Mutating a nanobody against a bacterial thioredoxin

A histidine flanked by glutamates stood out on one helix of the target, a thioredoxin from Candidatus Berkelbacteria. The binder, a nanobody, spanned this acidic helix and a neighboring strand. No binding was measured; all structures and effects described here were computed.

Target sequence: MKENVTLLDFWAAWCGPCKIMHPVIEELEHEFAGKVRVVKVNVDEPTSQKMVEQYQVGAMPTYIVEKDGNVVVQYVGTQSKRTLVEALNKALD

Starting nanobody: QVQLVESGGALVQPGGSLRLSCAASGFSISDSYKRWYRQAPGKEREWVAGMSGSGKYTSYEDSVKGRFTISRDDARNTVYLQMNSLKPEDTAVYYCNVINYLEYWGQGTQVTVSS

The predicted pose of the binder on its target:
Amino acid sequence: MKENVTLLDFWAAWCGPCKIMHPVIEELEHEFAGKVRVVKVNVDEPTSQKMVEQYQVGAMPTYIVEKDGNVVVQYVGTQSKRTLVEALNKALD
Amino acid sequence: QVQLVESGGALVQPGGSLRLSCAASGFSISDSYKRWYRQAPGKEREWVAGMSGSGKYTSYEDSVKGRFTISRDDARNTVYLQMNSLKPEDTAVYYCNVINYLEYWGQGTQVTVSS
């Protein structure tokens, strides 16, 4: 089975703005259930460093939308729900 | 040892109930995106149910709404799928899926609904 759209959420426990975004990401997990793979990357986990380097993440939070493994858009900092929804819907088209 | 292990699949008559369990070891399911999928013979694996990281939201594929319930027990590090009013169309291998920064799949458990 192939879900070809992924939302990556790079976050850390020390990141206040990441916590503000947490409820928004939860809503997206609900609204895009069965359509989008949501991957929450805690950058303090020992095994996350490879992903942080791969996506060249330099600040938290960072949100990346991929389609078929290719980055479609990257956002640094807090985002409105509308911005993320629009990006996901466009990637799903 | 990082793994998800499903259990509880069985042969049941139409109208019956089953509870599937998905026990995680080597990582925590808390705050992880939790999902159940199923794959019927000759078909692609399809999403069945999901639970957001905190458990605040649950979502269901239309054909199972009102019959299936996803839940979890954080103390036991286990995800459940309660399946009621089972139909022959629910016959499939059921897979547990959990996503944090990695994606984990279980081996599957067979549910067969037949008179």

Residues are numbered sequentially along each chain, not by an antibody convention. At the start, the binder's CDR1 and CDR2 loops met the target's helix around Glu26, Glu29 and His30, while CDR3 lay along the target's strand from Arg37 to Val41. Each mutant was made from the running best, initially this design, and compared with it.

The N100I mutant was predicted to bind far less strongly than the running best. The binder's Asn100, in CDR3, had only grazed the target's Val39 and Lys40, and with isoleucine no reliable pose emerged. Such light contacts did not explain so large a loss.

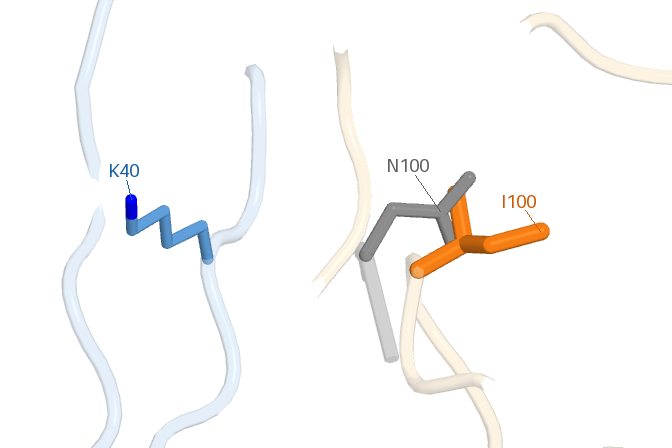
N100I beside the target's Lys40, with the old side chain in gray, the new one in orange and target residues in blue. Dashes in these pictures mark polar contacts in a single prediction; only those that persist from model to model count as bonds in the text.

In terms of predicted binding, S59T was a step backward. The binder's Ser59, in CDR2, had hydrogen-bonded to the target's His30, whereas the mutant could not be placed with confidence. Threonine keeps the hydroxyl, so its extra methyl group may have crowded the site or turned the hydroxyl away.

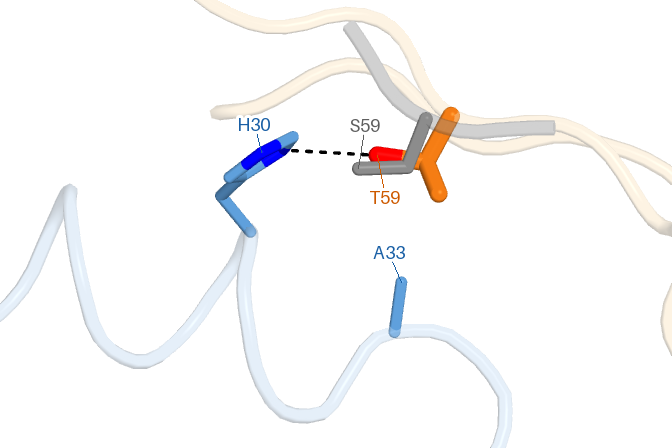
S59T with the target's His30 and Ala33.

N100S seemed, in the model, to diminish affinity greatly. The binder's faint contact with the target's Val39 and Lys40 again gave way to an uncertain pose. Since a small polar residue fared as poorly as a hydrophobic one, asparagine may have helped shape this version of CDR3.

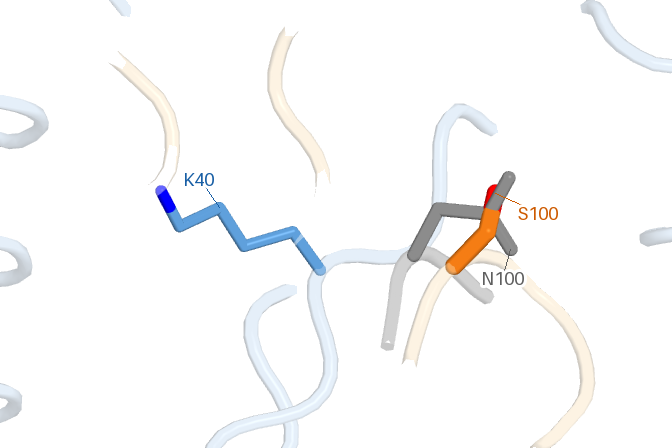
N100S with the target's Lys40.

According to the prediction, S52Y made the binder far worse at holding the target. Ser52, in CDR2, had hydrogen-bonded to the target's Glu26 and rested against Glu29. The mutant had no dependable pose, plausibly because an aromatic ring was too large for a position so close to the helix.

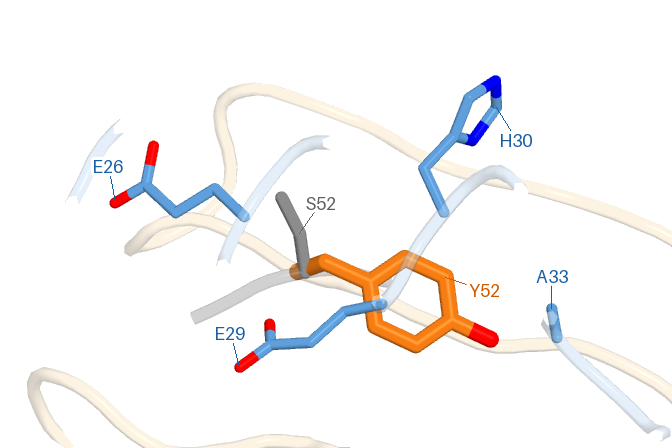
S52Y with the target's Glu26, Glu29, His30 and Ala33.

The Y57K mutant was expected to bind much more weakly. The binder's Tyr57, in CDR2, had lain across the target's Glu26, Glu27 and His30, and lysine left the pose unresolved. A positive charge might seem suited to those glutamates, but a flexible chain probably could not replace the ring's broad surface.

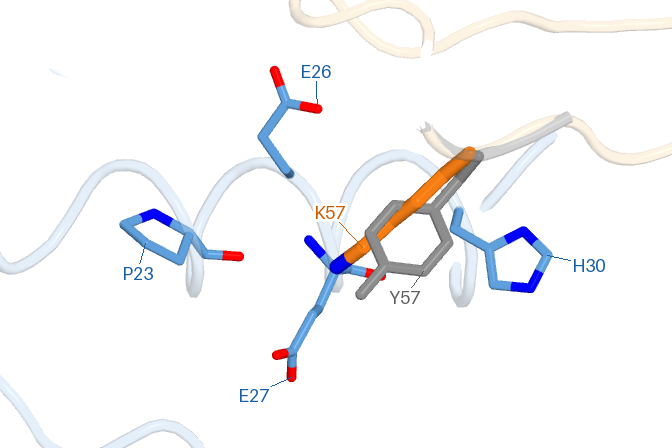
Y57K, laid onto the earlier design's pose, with the target's Pro23, Glu26, Glu27 and His30.

For modelled binding, Y57F was a setback. Phenylalanine retained the ring that had covered the target's Glu26, Glu27 and His30, yet no trustworthy pose resulted. The loss was smaller than with lysine, suggesting that the ring did part of the work and the hydroxyl also mattered, although it had no identified hydrogen bond to the target.

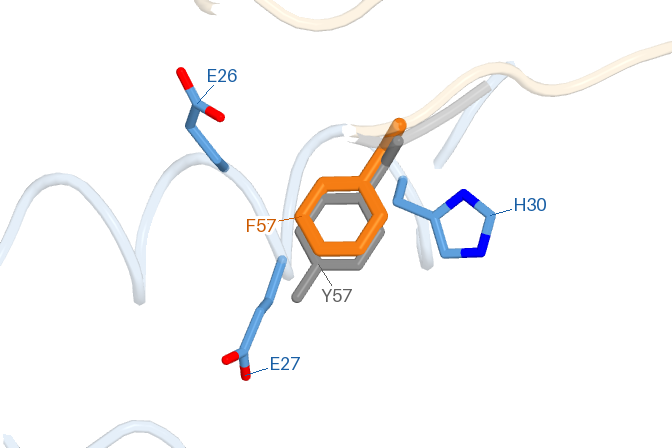
Y57F with the target's Glu26, Glu27 and His30.

S59H appeared to cut predicted affinity sharply. The binder lost the serine that had hydrogen-bonded to the target's His30, and its placement became uncertain. Histidine can also form hydrogen bonds, but it is bulkier than threonine and fared worse, consistent with limited room here.

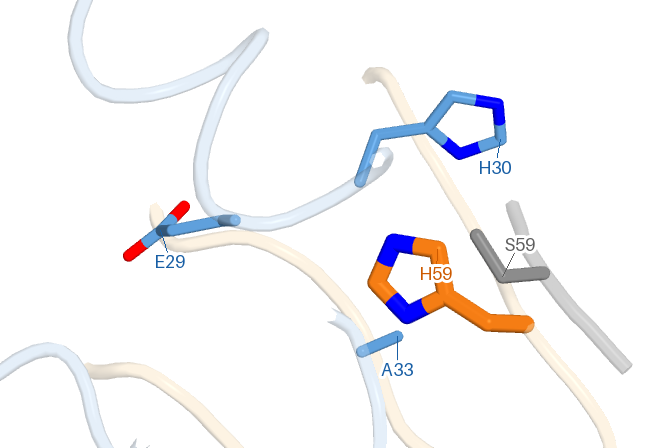
S59H with the target's Glu29, His30 and Ala33.

By the prediction, I99V left the binder with a much poorer hold. Ile99, in CDR3, had packed against the target's Arg37 and Val39, while the valine mutant found no convincing pose. Valine is just one carbon smaller, and the contacts alone did not account for the size of the drop.

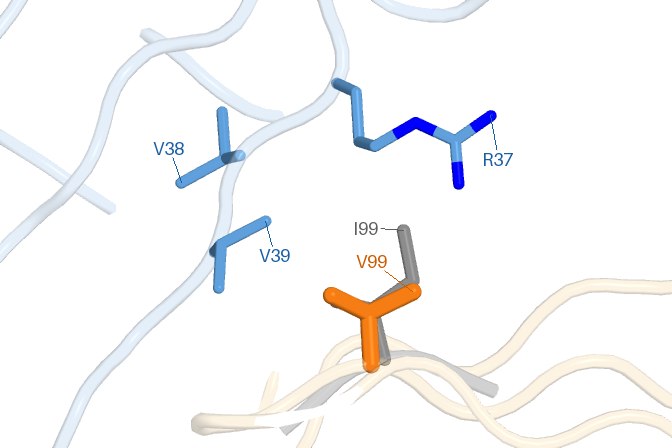
I99V with the target's Arg37, Val38 and Val39.

The Y57A mutant was computed to bind far less strongly. Alanine removed the binder's ring from over the target's Glu26, Glu27 and His30, and no firm pose remained. A lone methyl group presumably could not cover that stretch of helix.

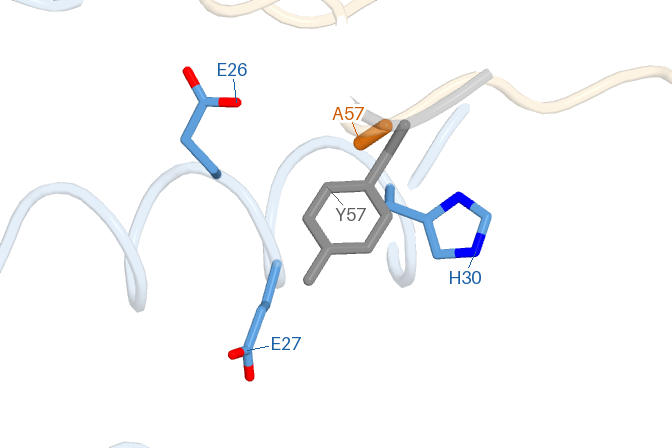
Y57A, laid onto the earlier design's pose, with the target's Glu26, Glu27 and His30.

In predicted binding, Y57V was a large step backward. Valine offered more hydrophobic surface than alanine, but the tyrosine's contacts with the same target residues again gave way to an unsettled pose. This position seemed to need the reach and flatness of a ring, beyond mere hydrophobicity.

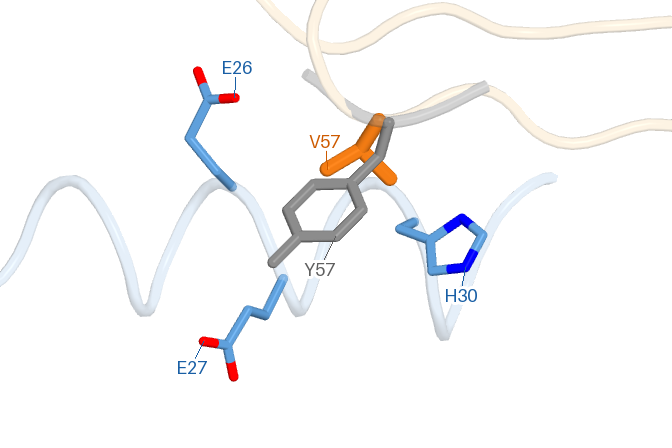
Y57V, laid onto the earlier design's pose, with the target's Glu26, Glu27 and His30.

G55I seemed to lower computed affinity greatly. The binder's Gly55, in CDR2, had made no lasting target contact, yet the mutant could not be positioned reliably. Glycine permits backbone angles that isoleucine resists, so the mutation may have distorted the turn between the contacting Ser54 and Tyr57.

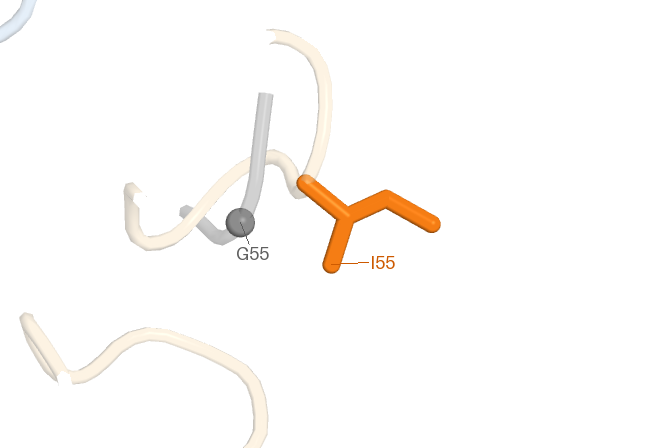
G55I, with no target residue close enough to be drawn.

According to the model, E103Q made the binder much worse at holding the target. Glu103, in CDR3, had formed a salt bridge with the target's Arg37, and glutamine yielded no credible pose. Because glutamine has nearly the same shape but is neutral, the missing charge was the likely cause.

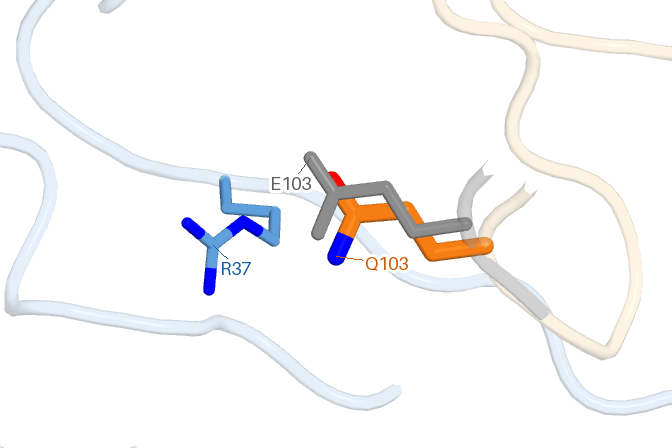
E103Q with the target's Arg37.

The S52V mutant was predicted to bind more strongly and became the running best. The binder's serine had hydrogen-bonded to the target's Glu26 and touched Glu29; valine gave up that bond and packed against both. Glutamates have nonpolar stems beneath their charged tips, and a compact hydrophobic group probably fitted against these where tyrosine had been too large.

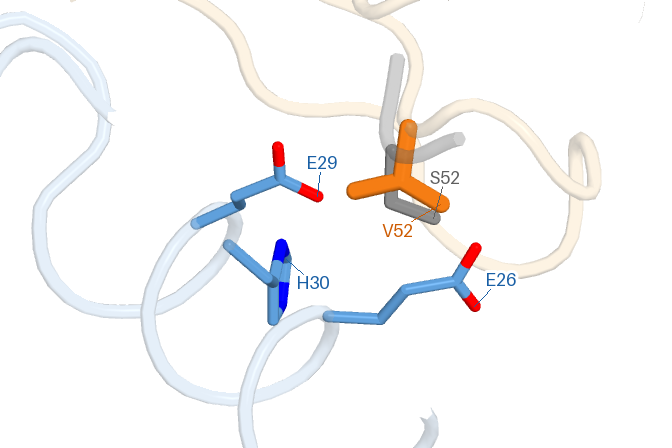
S52V with the target's Glu26, Glu29 and His30.

In terms of predicted binding, I99A was an improvement, and it was carried forward alongside S52V. Isoleucine had packed on the target's Arg37 and Val39, whereas alanine merely brushed Lys40. Elsewhere, the binder's Tyr33 gained a hydrogen bond to the backbone of the target's Glu26 and packing on Glu26 and Val38, while the binder's Arg35 lost its salt bridge with the target's Glu3.

Removing the branched side chain may have let the binder settle differently. Valine keeps a branch and had done badly, but it was tried before S52V, so the two results were not directly comparable.

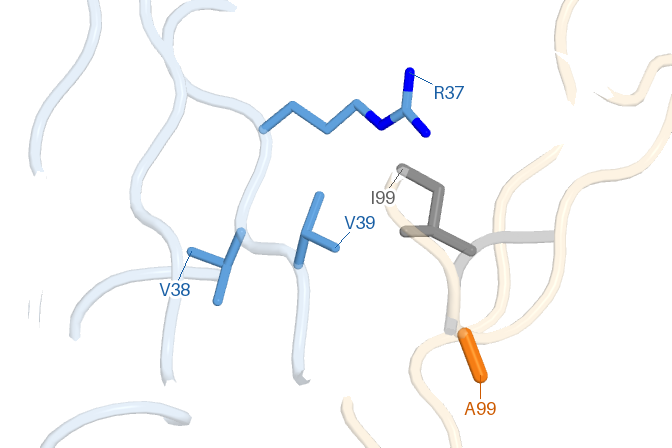
I99A with the target's Arg37, Val38 and Val39.

Y101D seemed to enhance modelled affinity and joined the running best. The binder's Tyr101, in CDR3, had originally bonded to the target's Lys40 backbone and Thr47, but by now only skimmed Val39 and Met51. Aspartate hydrogen-bonded to the target's Thr47 and packed against Glu45, despite their like charges.

The binder's Asp31 also gained a hydrogen bond from its backbone to the target's Lys40, and Glu103 gained packing on Val39, while Tyr33 lost its bond to the Glu26 backbone. Exchanging an underused ring for a short polar group apparently outweighed the repulsion.

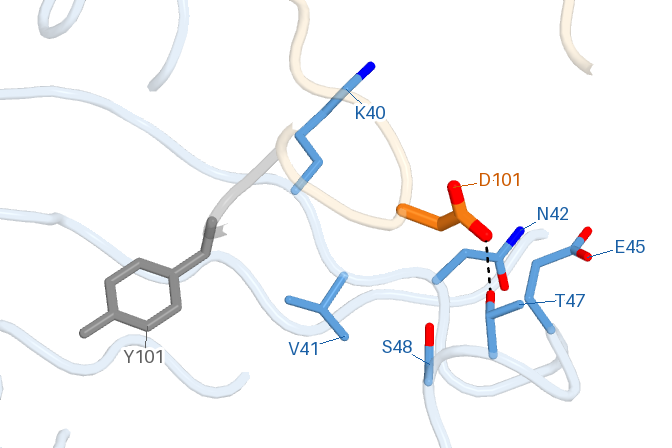
Y101D, with the old binder laid onto the new pose, and the target's Lys40, Val41, Asn42, Glu45, Thr47 and Ser48.

According to the prediction, N100I on this background made the binder about equally good at holding the target, and it was not kept. Asn100 had by now formed a backbone-to-backbone hydrogen bond with the target's Lys40; the isoleucine's backbone bonded to the target's Trp11 instead. The binder's Asp101 gained a hydrogen bond and packing with the target's Asn42, and Tyr33 regained its bond to the Glu26 backbone, but Asp31 lost its bond to Lys40. These exchanges may have cancelled out. The same mutation had been very costly earlier, so its effect depended on the surrounding sequence.

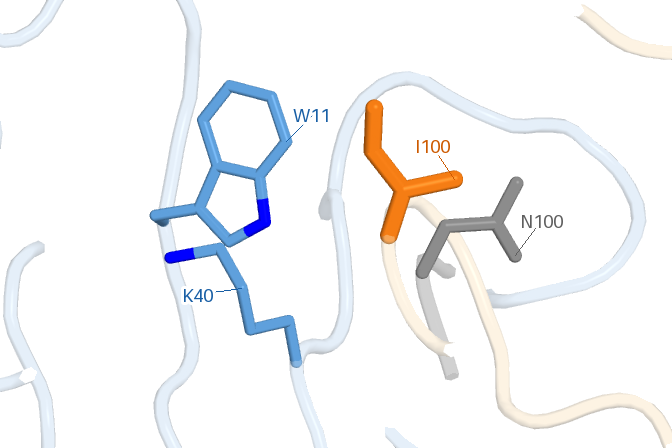
N100I with the target's Trp11 and Lys40.

The overall best design carried S52V, I99A and Y101D. It was predicted to bind far better than the start, with a confidently modelled interface.

Final nanobody: QVQLVESGGALVQPGGSLRLSCAASGFSISDSYKRWYRQAPGKEREWVAGMVGSGKYTSYEDSVKGRFTISRDDARNTVYLQMNSLKPEDTAVYYCNVANDLEYWGQGTQVTVSS

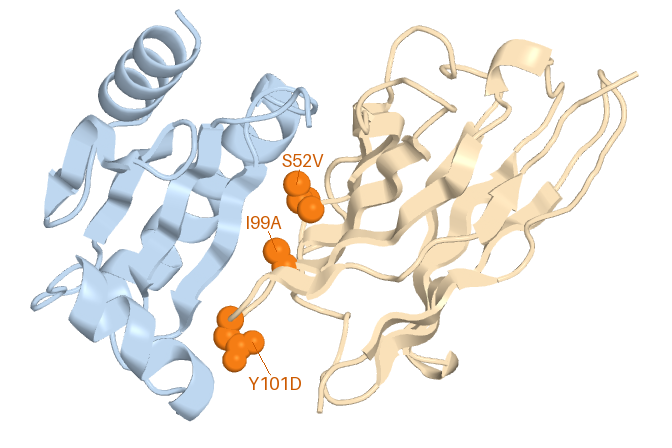
The whole final complex, with the target in pale blue, the binder in pale orange and the side chains that differ from the start as orange spheres.

Against the target's acidic helix, the predictions favored a compact hydrophobic residue at binder position 52, on Glu26 and Glu29, a tyrosine at 57 covering Glu26, Glu27 and His30, and a serine at 59 bonded to His30, with glycine kept at 55. Along the target's strand and beyond it, they favored a negative charge at binder position 103 facing Arg37, alanine at 99 once Val52 was present, and aspartate at 101 bonded to Thr47. Asparagine at 100 was the safer choice, although isoleucine was tolerated in the later background. The binder's Tyr33, Arg35, Tyr37, Trp47 and Ser54 also contributed contacts but were never varied. The changes to avoid, by these predictions, were a ring at 52, anything larger than serine at 59, replacing Tyr57 or Gly55, and neutralizing Glu103.